The target was the BRCT domain of human RNA polymerase II subunit A C-terminal domain phosphatase, an enzyme that removes phosphates from the polymerase's tail. The binding site combined a loop carrying proline and phenylalanine side chains with neighbouring helices bearing charged residues.

Target sequence: LKSKVLADVAIIFSGLHPTNFPIEKTREHYHATALGAKILTRLVLSPDAPDRATHLIAARAGTEKVLQAQECGHLHVVNPDWLWSCLERWDKVEEQLFPL

The starting design was a 93-residue minibinder: SQFDNWLDWAEDAIDFVRDLLRRVRRAAGRDPRAFYYYLRRGLRRADDLLFILELIREMPDFPDYLERELRRHYRAVLRLRRSLRAERRRAQQ

The predicted pose of the binder on its target:
Amino acid sequence: LKSKVLADVAIIFSGLHPTNFPIEKTREHYHATALGAKILTRLVLSPDAPDRATHLIAARAGTEKVLQAQECGHLHVVNPDWLWSCLERWDKVEEQLFPL
Amino acid sequence: SQFDNWLDWAEDAIDFVRDLLRRVRRAAGRDPRAFYYYLRRGLRRADDLLFILELIREMPDFPDYLERELRRHYRAVLRLRRSLRAERRRAQQ
Repeated sequence: LKSKVLADVAIIFSGLHPTNFPIEKTREHYHATALGAKILTRLVLSPDAPDRATHLIAARAGTEKVLQAQECGHLHVVNPDWLWSCLERWDKVEEQLFPL
Repeated sequence: SQFDNWLDWAEDAIDFVRDLLRRVRRAAGRDPRAFYYYLRRGLRRADDLLFILELIREMPDFPDYLERELRRHYRAVLRLRRSLRAERRRAQQ
């Protein structure tokens, strides 16, 4: 039995794919879900919302989603290498190591 | 069309990889942490863009009039990946 290392993780992507792109066909989506993460299509910032994001994975700094997430204070904002490192190690790695 | 928008997005994404390569070159021999940080990001992003462009090309409704633009973008990403790999080789001595 495999452990789902990202089972408590809800991911929103920013800037990794074009608008209206079928993200379910992408490598990011495939591997994040294989590790147990939930993939969100809308950024929900309320800390009490059942569908709130826990991680924003962003291609670059300075976008509106990134700025909103950084102001929020309870959301991890990471570059995509966080996901790839989690995959390589099959473990949830420290977000602080993957700044934008 | 949606495909036109996606290729415009790809152009901007390619420009970002070019910026990552510039940051790699600036850090080379000066700042090893920044060098490997940008190098890893650049190589990963280039591979991801190649995958995305391949997905676009393979879609059954992809229009013939965009074939040349898509191939131009694909070749640009290949050149950037080759450059990033060359920087990695130089650093390994």

Every structure described here, and every gain, loss or lack of change in binding, was computed rather than measured. Each round modified the best design so far, called the parent.

## Round 1: Arg40 and Asp47

The first changes to the binder were Arg40→Tyr and Asp47→Asn, both in its second helix. Arg40 had formed salt bridges with the target's Asp81 and Glu88, while Asp47 only grazed target Arg27.

Predicted binding was weaker, and the parent was retained. Neither new side chain held a lasting contact with the target. Losing a positive charge beside two carboxylates was a likely cause, though this round could not separate the two changes.

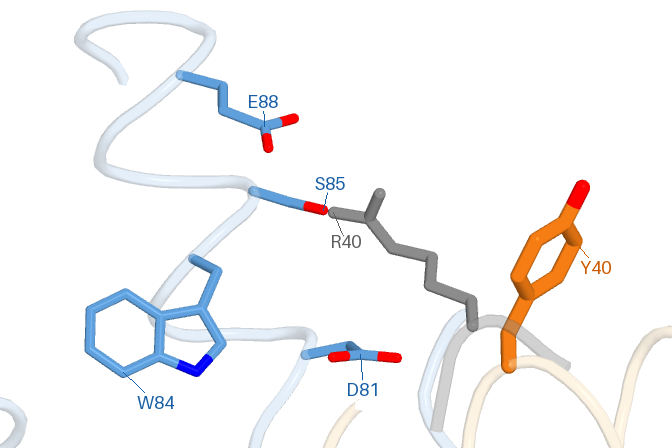
Arg40→Tyr beside target Asp81, Trp84, Ser85 and Glu88, with the old side chain in gray, the new one in orange and target residues in blue. Throughout, dashed lines are the polar contacts of just the one model drawn; only those that persist from model to model count as bonds in the text.

## Round 2: Phe51

Phe51→His replaced a ring in the binder's second helix that rested against target Arg27.

The change was predicted to be neutral and was not kept. Histidine leaned on the same arginine, suggesting that either flat ring could serve here.

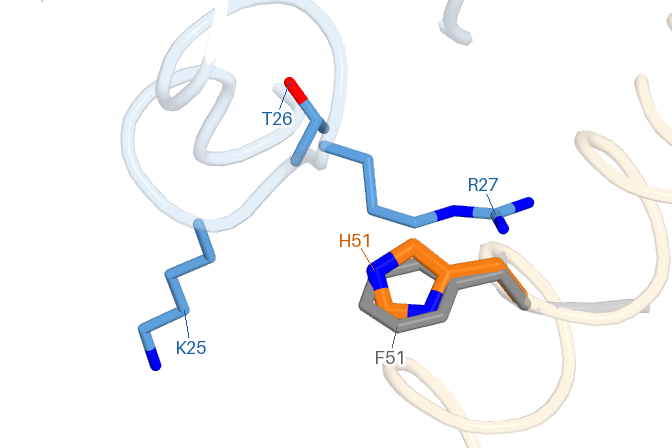
Phe51→His near target Lys25, Thr26 and Arg27.

## Round 3: Tyr37 and Phe51

Next, Tyr37→Ser was combined with Phe51→His. In the second helix, Tyr37 had hydrogen-bonded to target Asn79 and the backbone of Pro99, while Phe51 lay against target Arg27.

The modelled interaction got weaker, so both changes were dropped. His51 still met Arg27, but Ser37 made no persistent contact, and binder Arg44 lost its salt bridge to target Asp81. Since His51 alone had been neutral, the serine, or its pairing with histidine, was probably responsible.

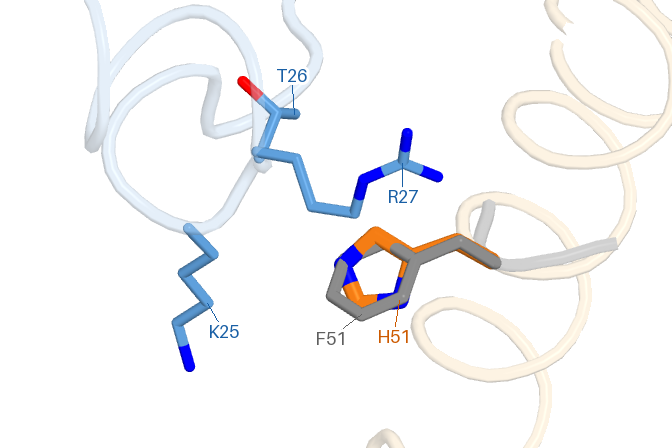
Phe51→His, one of the two changes, with target Lys25, Thr26 and Arg27.

## Round 4: Arg44

Arg44→His altered a second-helix residue that formed salt bridges with target Asp81 and Glu88 and lay against Trp84.

Predicted binding was improved, and this design became the parent. His44 gave up both salt bridges but stayed against Trp84, while binder Asp48 gained a salt bridge to target Arg27. A compact, largely uncharged ring may have suited the tryptophan better, especially with binder Arg40 already serving both acids.

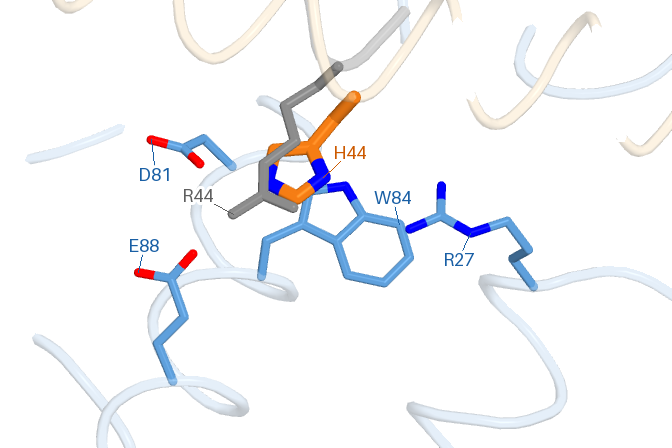
Arg44→His among target Arg27, Asp81, Trp84 and Glu88.

## Round 5: His44

His44→Gln swapped the ring resting on target Trp84 for a flexible amide.

This was predicted to be deleterious, and His44 stayed. Glutamine still touched Trp84 and added hydrogen bonds to it and to target Asp81, but the bridge from binder Asp48 to target Arg27 disappeared. The ring's shape may have been worth more than hydrogen bonds that had to compete with water.

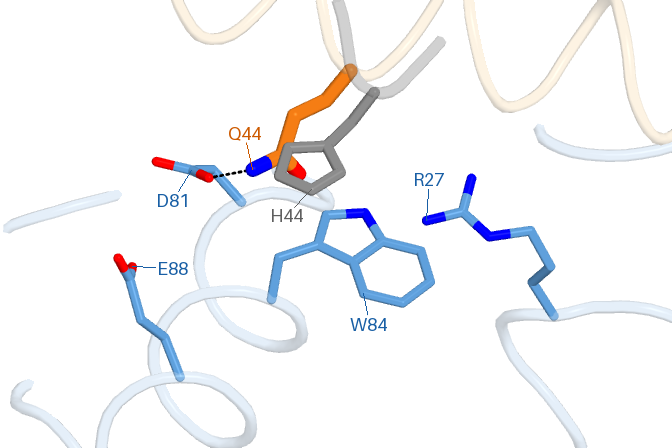
His44→Gln with target Arg27, Asp81, Trp84 and Glu88.

## Round 6: Ile52 and Leu55

Ile52→Met and Leu55→Val came together, farther along the second helix. Both original residues touched target Phe21, and Leu55 also reached target Lys25.

Predicted binding was slightly stronger, so the pair was carried forward. Val55 preserved the leucine's contacts, while Met52 reached target Pro18 as well as Phe21. The longer, flexible methionine may have fitted this nonpolar patch more closely, though this round alone could not assign credit.

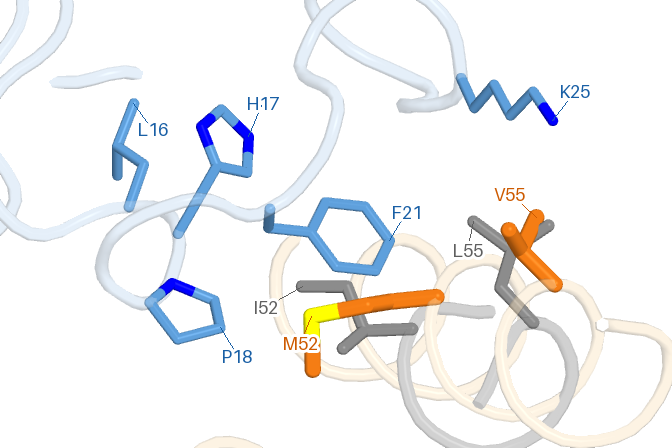
Ile52→Met and Leu55→Val facing target Leu16, His17, Pro18, Phe21 and Lys25.

## Round 7: Tyr37

Tyr37→Ala removed the binder side chain that hydrogen-bonded to the backbone of target Pro99.

Predicted binding was essentially unchanged, and the parent stood. Alanine only brushed target Asp81, whose salt bridge passed from binder Arg40 to Arg41. The tyrosine thus looked dispensable in this parent, and the contacts did not clearly explain why the earlier serine variant had fared worse.

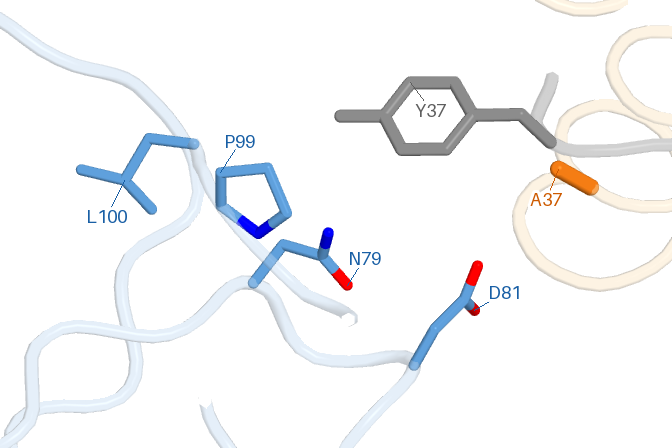
Tyr37→Ala near target Asn79, Asp81, Pro99 and Leu100.

## Round 8: Met52

Met52→Tyr put an aromatic ring where the binder's methionine nestled against target Pro18 and Phe21.

The modelled interaction got much weaker, and the change was discarded. Tyrosine contacted target His17, Phe21 and Thr26 and hydrogen-bonded to His17 and Glu28. However, it left Pro18, and binder Arg45 lost its salt bridge to Glu28. The rigid, bulky ring probably disturbed the surrounding fit despite its new contacts.

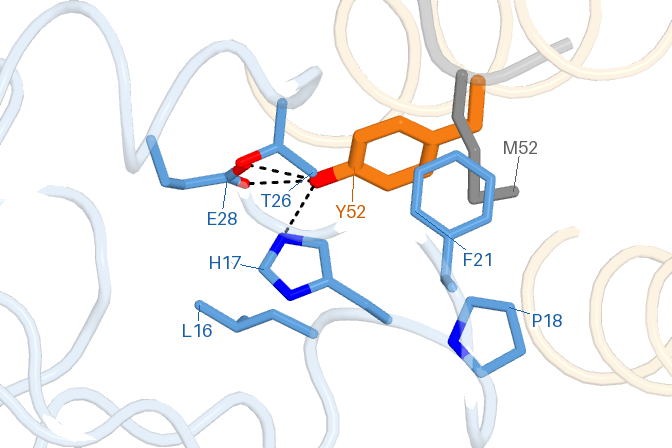
Met52→Tyr among target His17, Pro18, Phe21, Thr26 and Glu28.

## Round 9: Met52 again

Met52→Ile restored the starting residue in place of the methionine touching target Pro18 and Phe21, leaving binder Val55 as it was.

Predicted binding was slightly reduced, so Met52 remained. Isoleucine touched Phe21 but missed Pro18. This isolated a small benefit from methionine, plausibly due to its extra reach.

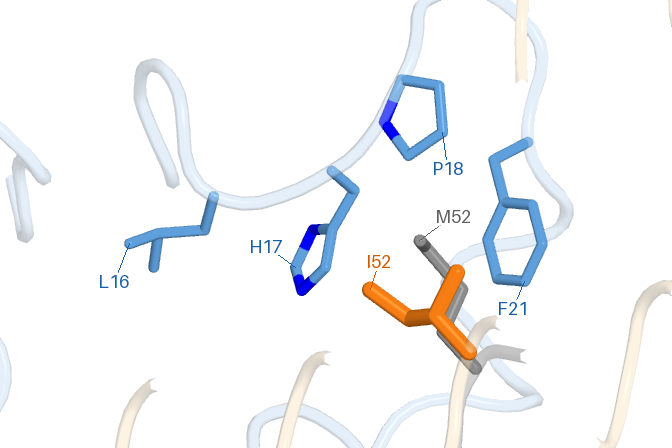
Met52→Ile beside target Leu16, His17, Pro18 and Phe21.

## Round 10: Met59

Met59→Val shortened a residue in a binder loop that rested on target Pro22.

The predicted effect was neutral, and the change was not adopted. Valine had no consistent partner on the target, suggesting that the methionine's contact contributed little.

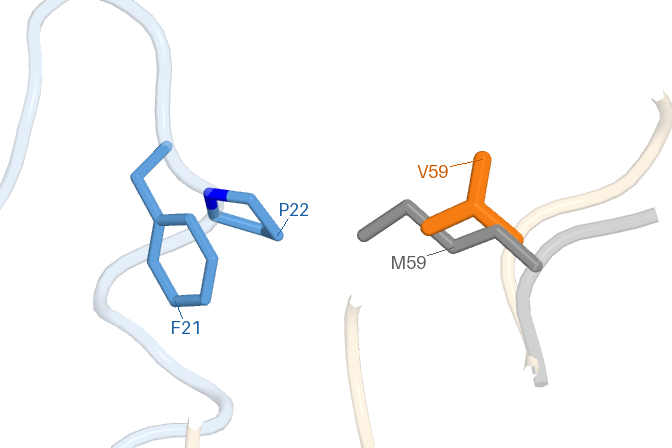
Met59→Val near target Phe21 and Pro22.

## Round 11: Arg40

Arg40→Tyr was now tried alone, replacing the binder arginine paired with target Asp81 and Glu88.

Predicted binding was reduced, and Arg40 stayed. Tyrosine made only glancing contact with Asp81 and could form neither salt bridge. This supported the inference from round 1 that the acidic patch favored a positive charge at this position.

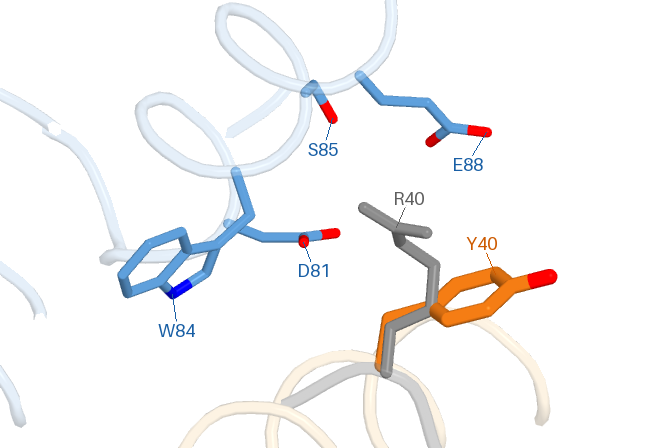
Arg40→Tyr with target Asp81, Trp84, Ser85 and Glu88.

## Round 12: Gln2

Gln2→Arg added a charge at the start of the binder's first helix, where glutamine just skimmed target Asn20.

The modelled interaction was about as strong as before, so the parent was kept. Arginine found no stable contact, probably because it sat at the fringe of the interface.

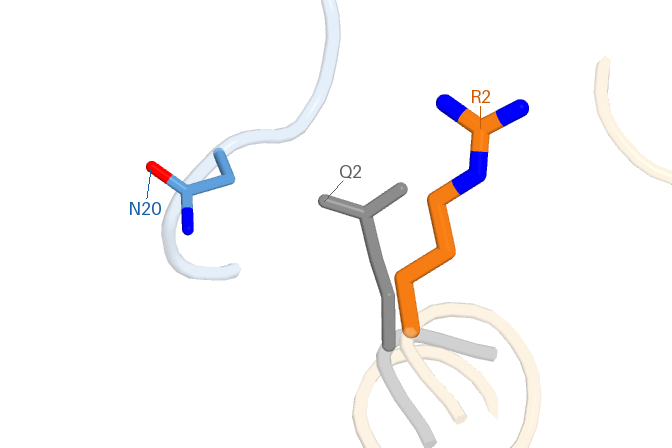
Gln2→Arg near target Asn20.

## Round 13: Trp6

Trp6→Tyr changed a first-helix residue that covered target Pro18, Asn20, Phe21 and Pro22 and hydrogen-bonded to the backbone of Thr19.

The swap was predicted to be neutral, and Trp6 remained. Tyrosine still covered Pro18 and Phe21 and bonded to the backbone of Asn20 instead. Either aromatic side chain, each with a hydrogen-bond donor, seemed adequate.

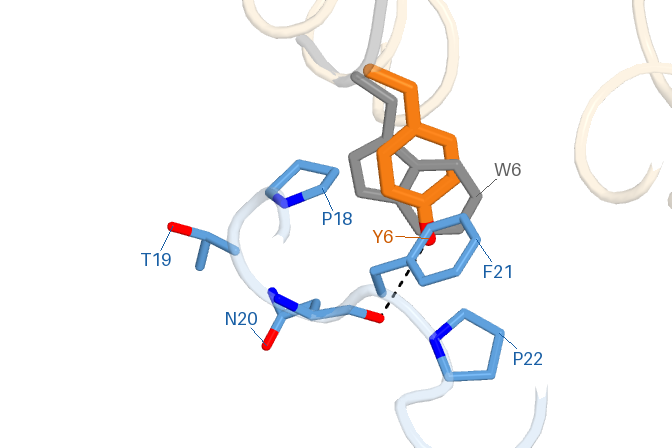
Trp6→Tyr against target Pro18, Thr19, Asn20, Phe21 and Pro22.

## Round 14: Asp48

Asp48→Ser removed a charge from the second helix. The aspartate had formed a salt bridge with target Arg27 while pressing against the similarly charged Glu28.

Predicted binding was slightly improved, and the change was kept. Serine hydrogen-bonded to both target residues and sat against Arg27. Relief of charge repulsion probably just outweighed the lost salt bridge.

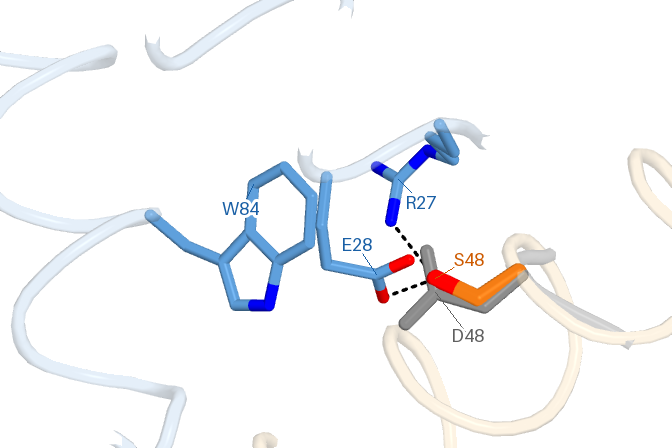
Asp48→Ser beside target Arg27, Glu28 and Trp84.

## The resulting design

The best design carried Arg44→His, Asp48→Ser, Ile52→Met and Leu55→Val. Its predicted binding was much stronger than the starting design's, and its interface was modelled with confidence.

Final sequence: SQFDNWLDWAEDAIDFVRDLLRRVRRAAGRDPRAFYYYLRRGLHRADSLLFMLEVIREMPDFPDYLERELRRHYRAVLRLRRSLRAERRRAQQ

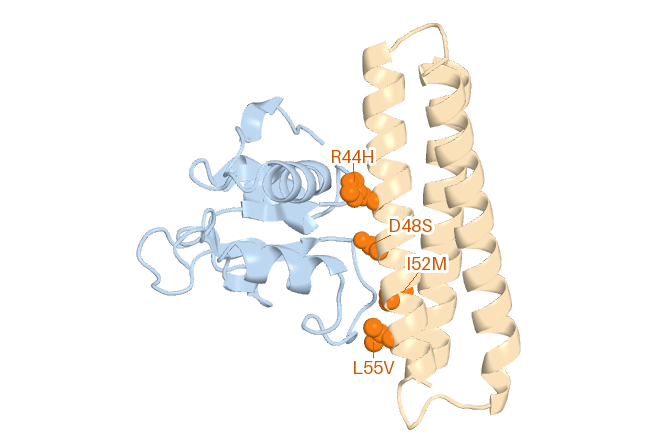
The whole final complex, with the target in pale blue, the binder in pale orange and side chains that differ from the start as orange spheres.

## What this target wants

The predictions favored a nonpolar cover over the target loop from Leu16 to Pro22, supplied by binder Trp6, Trp9, Met52, Val55 and Ile56. Position 6 accepted tryptophan or tyrosine. Position 52 did best with flexible methionine, slightly less well with isoleucine and far worse with bulky tyrosine.

On the polar side, they favored arginine at binder position 40 for target Asp81 and Glu88, histidine at 44 against target Trp84, and a small, neutral hydrogen-bonding residue at 48 beside target Arg27 and Glu28. Binder Arg41 and Arg45 bonded to the target's backbone, and Phe16 met target Arg60, but like Trp9 and Ile56 they were never varied. Binder positions 2, 51 and 59 tolerated the single changes tried, while 37 gave mixed results.

The models argued against losing the charge at position 40, crowding position 52 or keeping an acid at 48. Extra hydrogen bonds alone were no assurance of stronger predicted binding.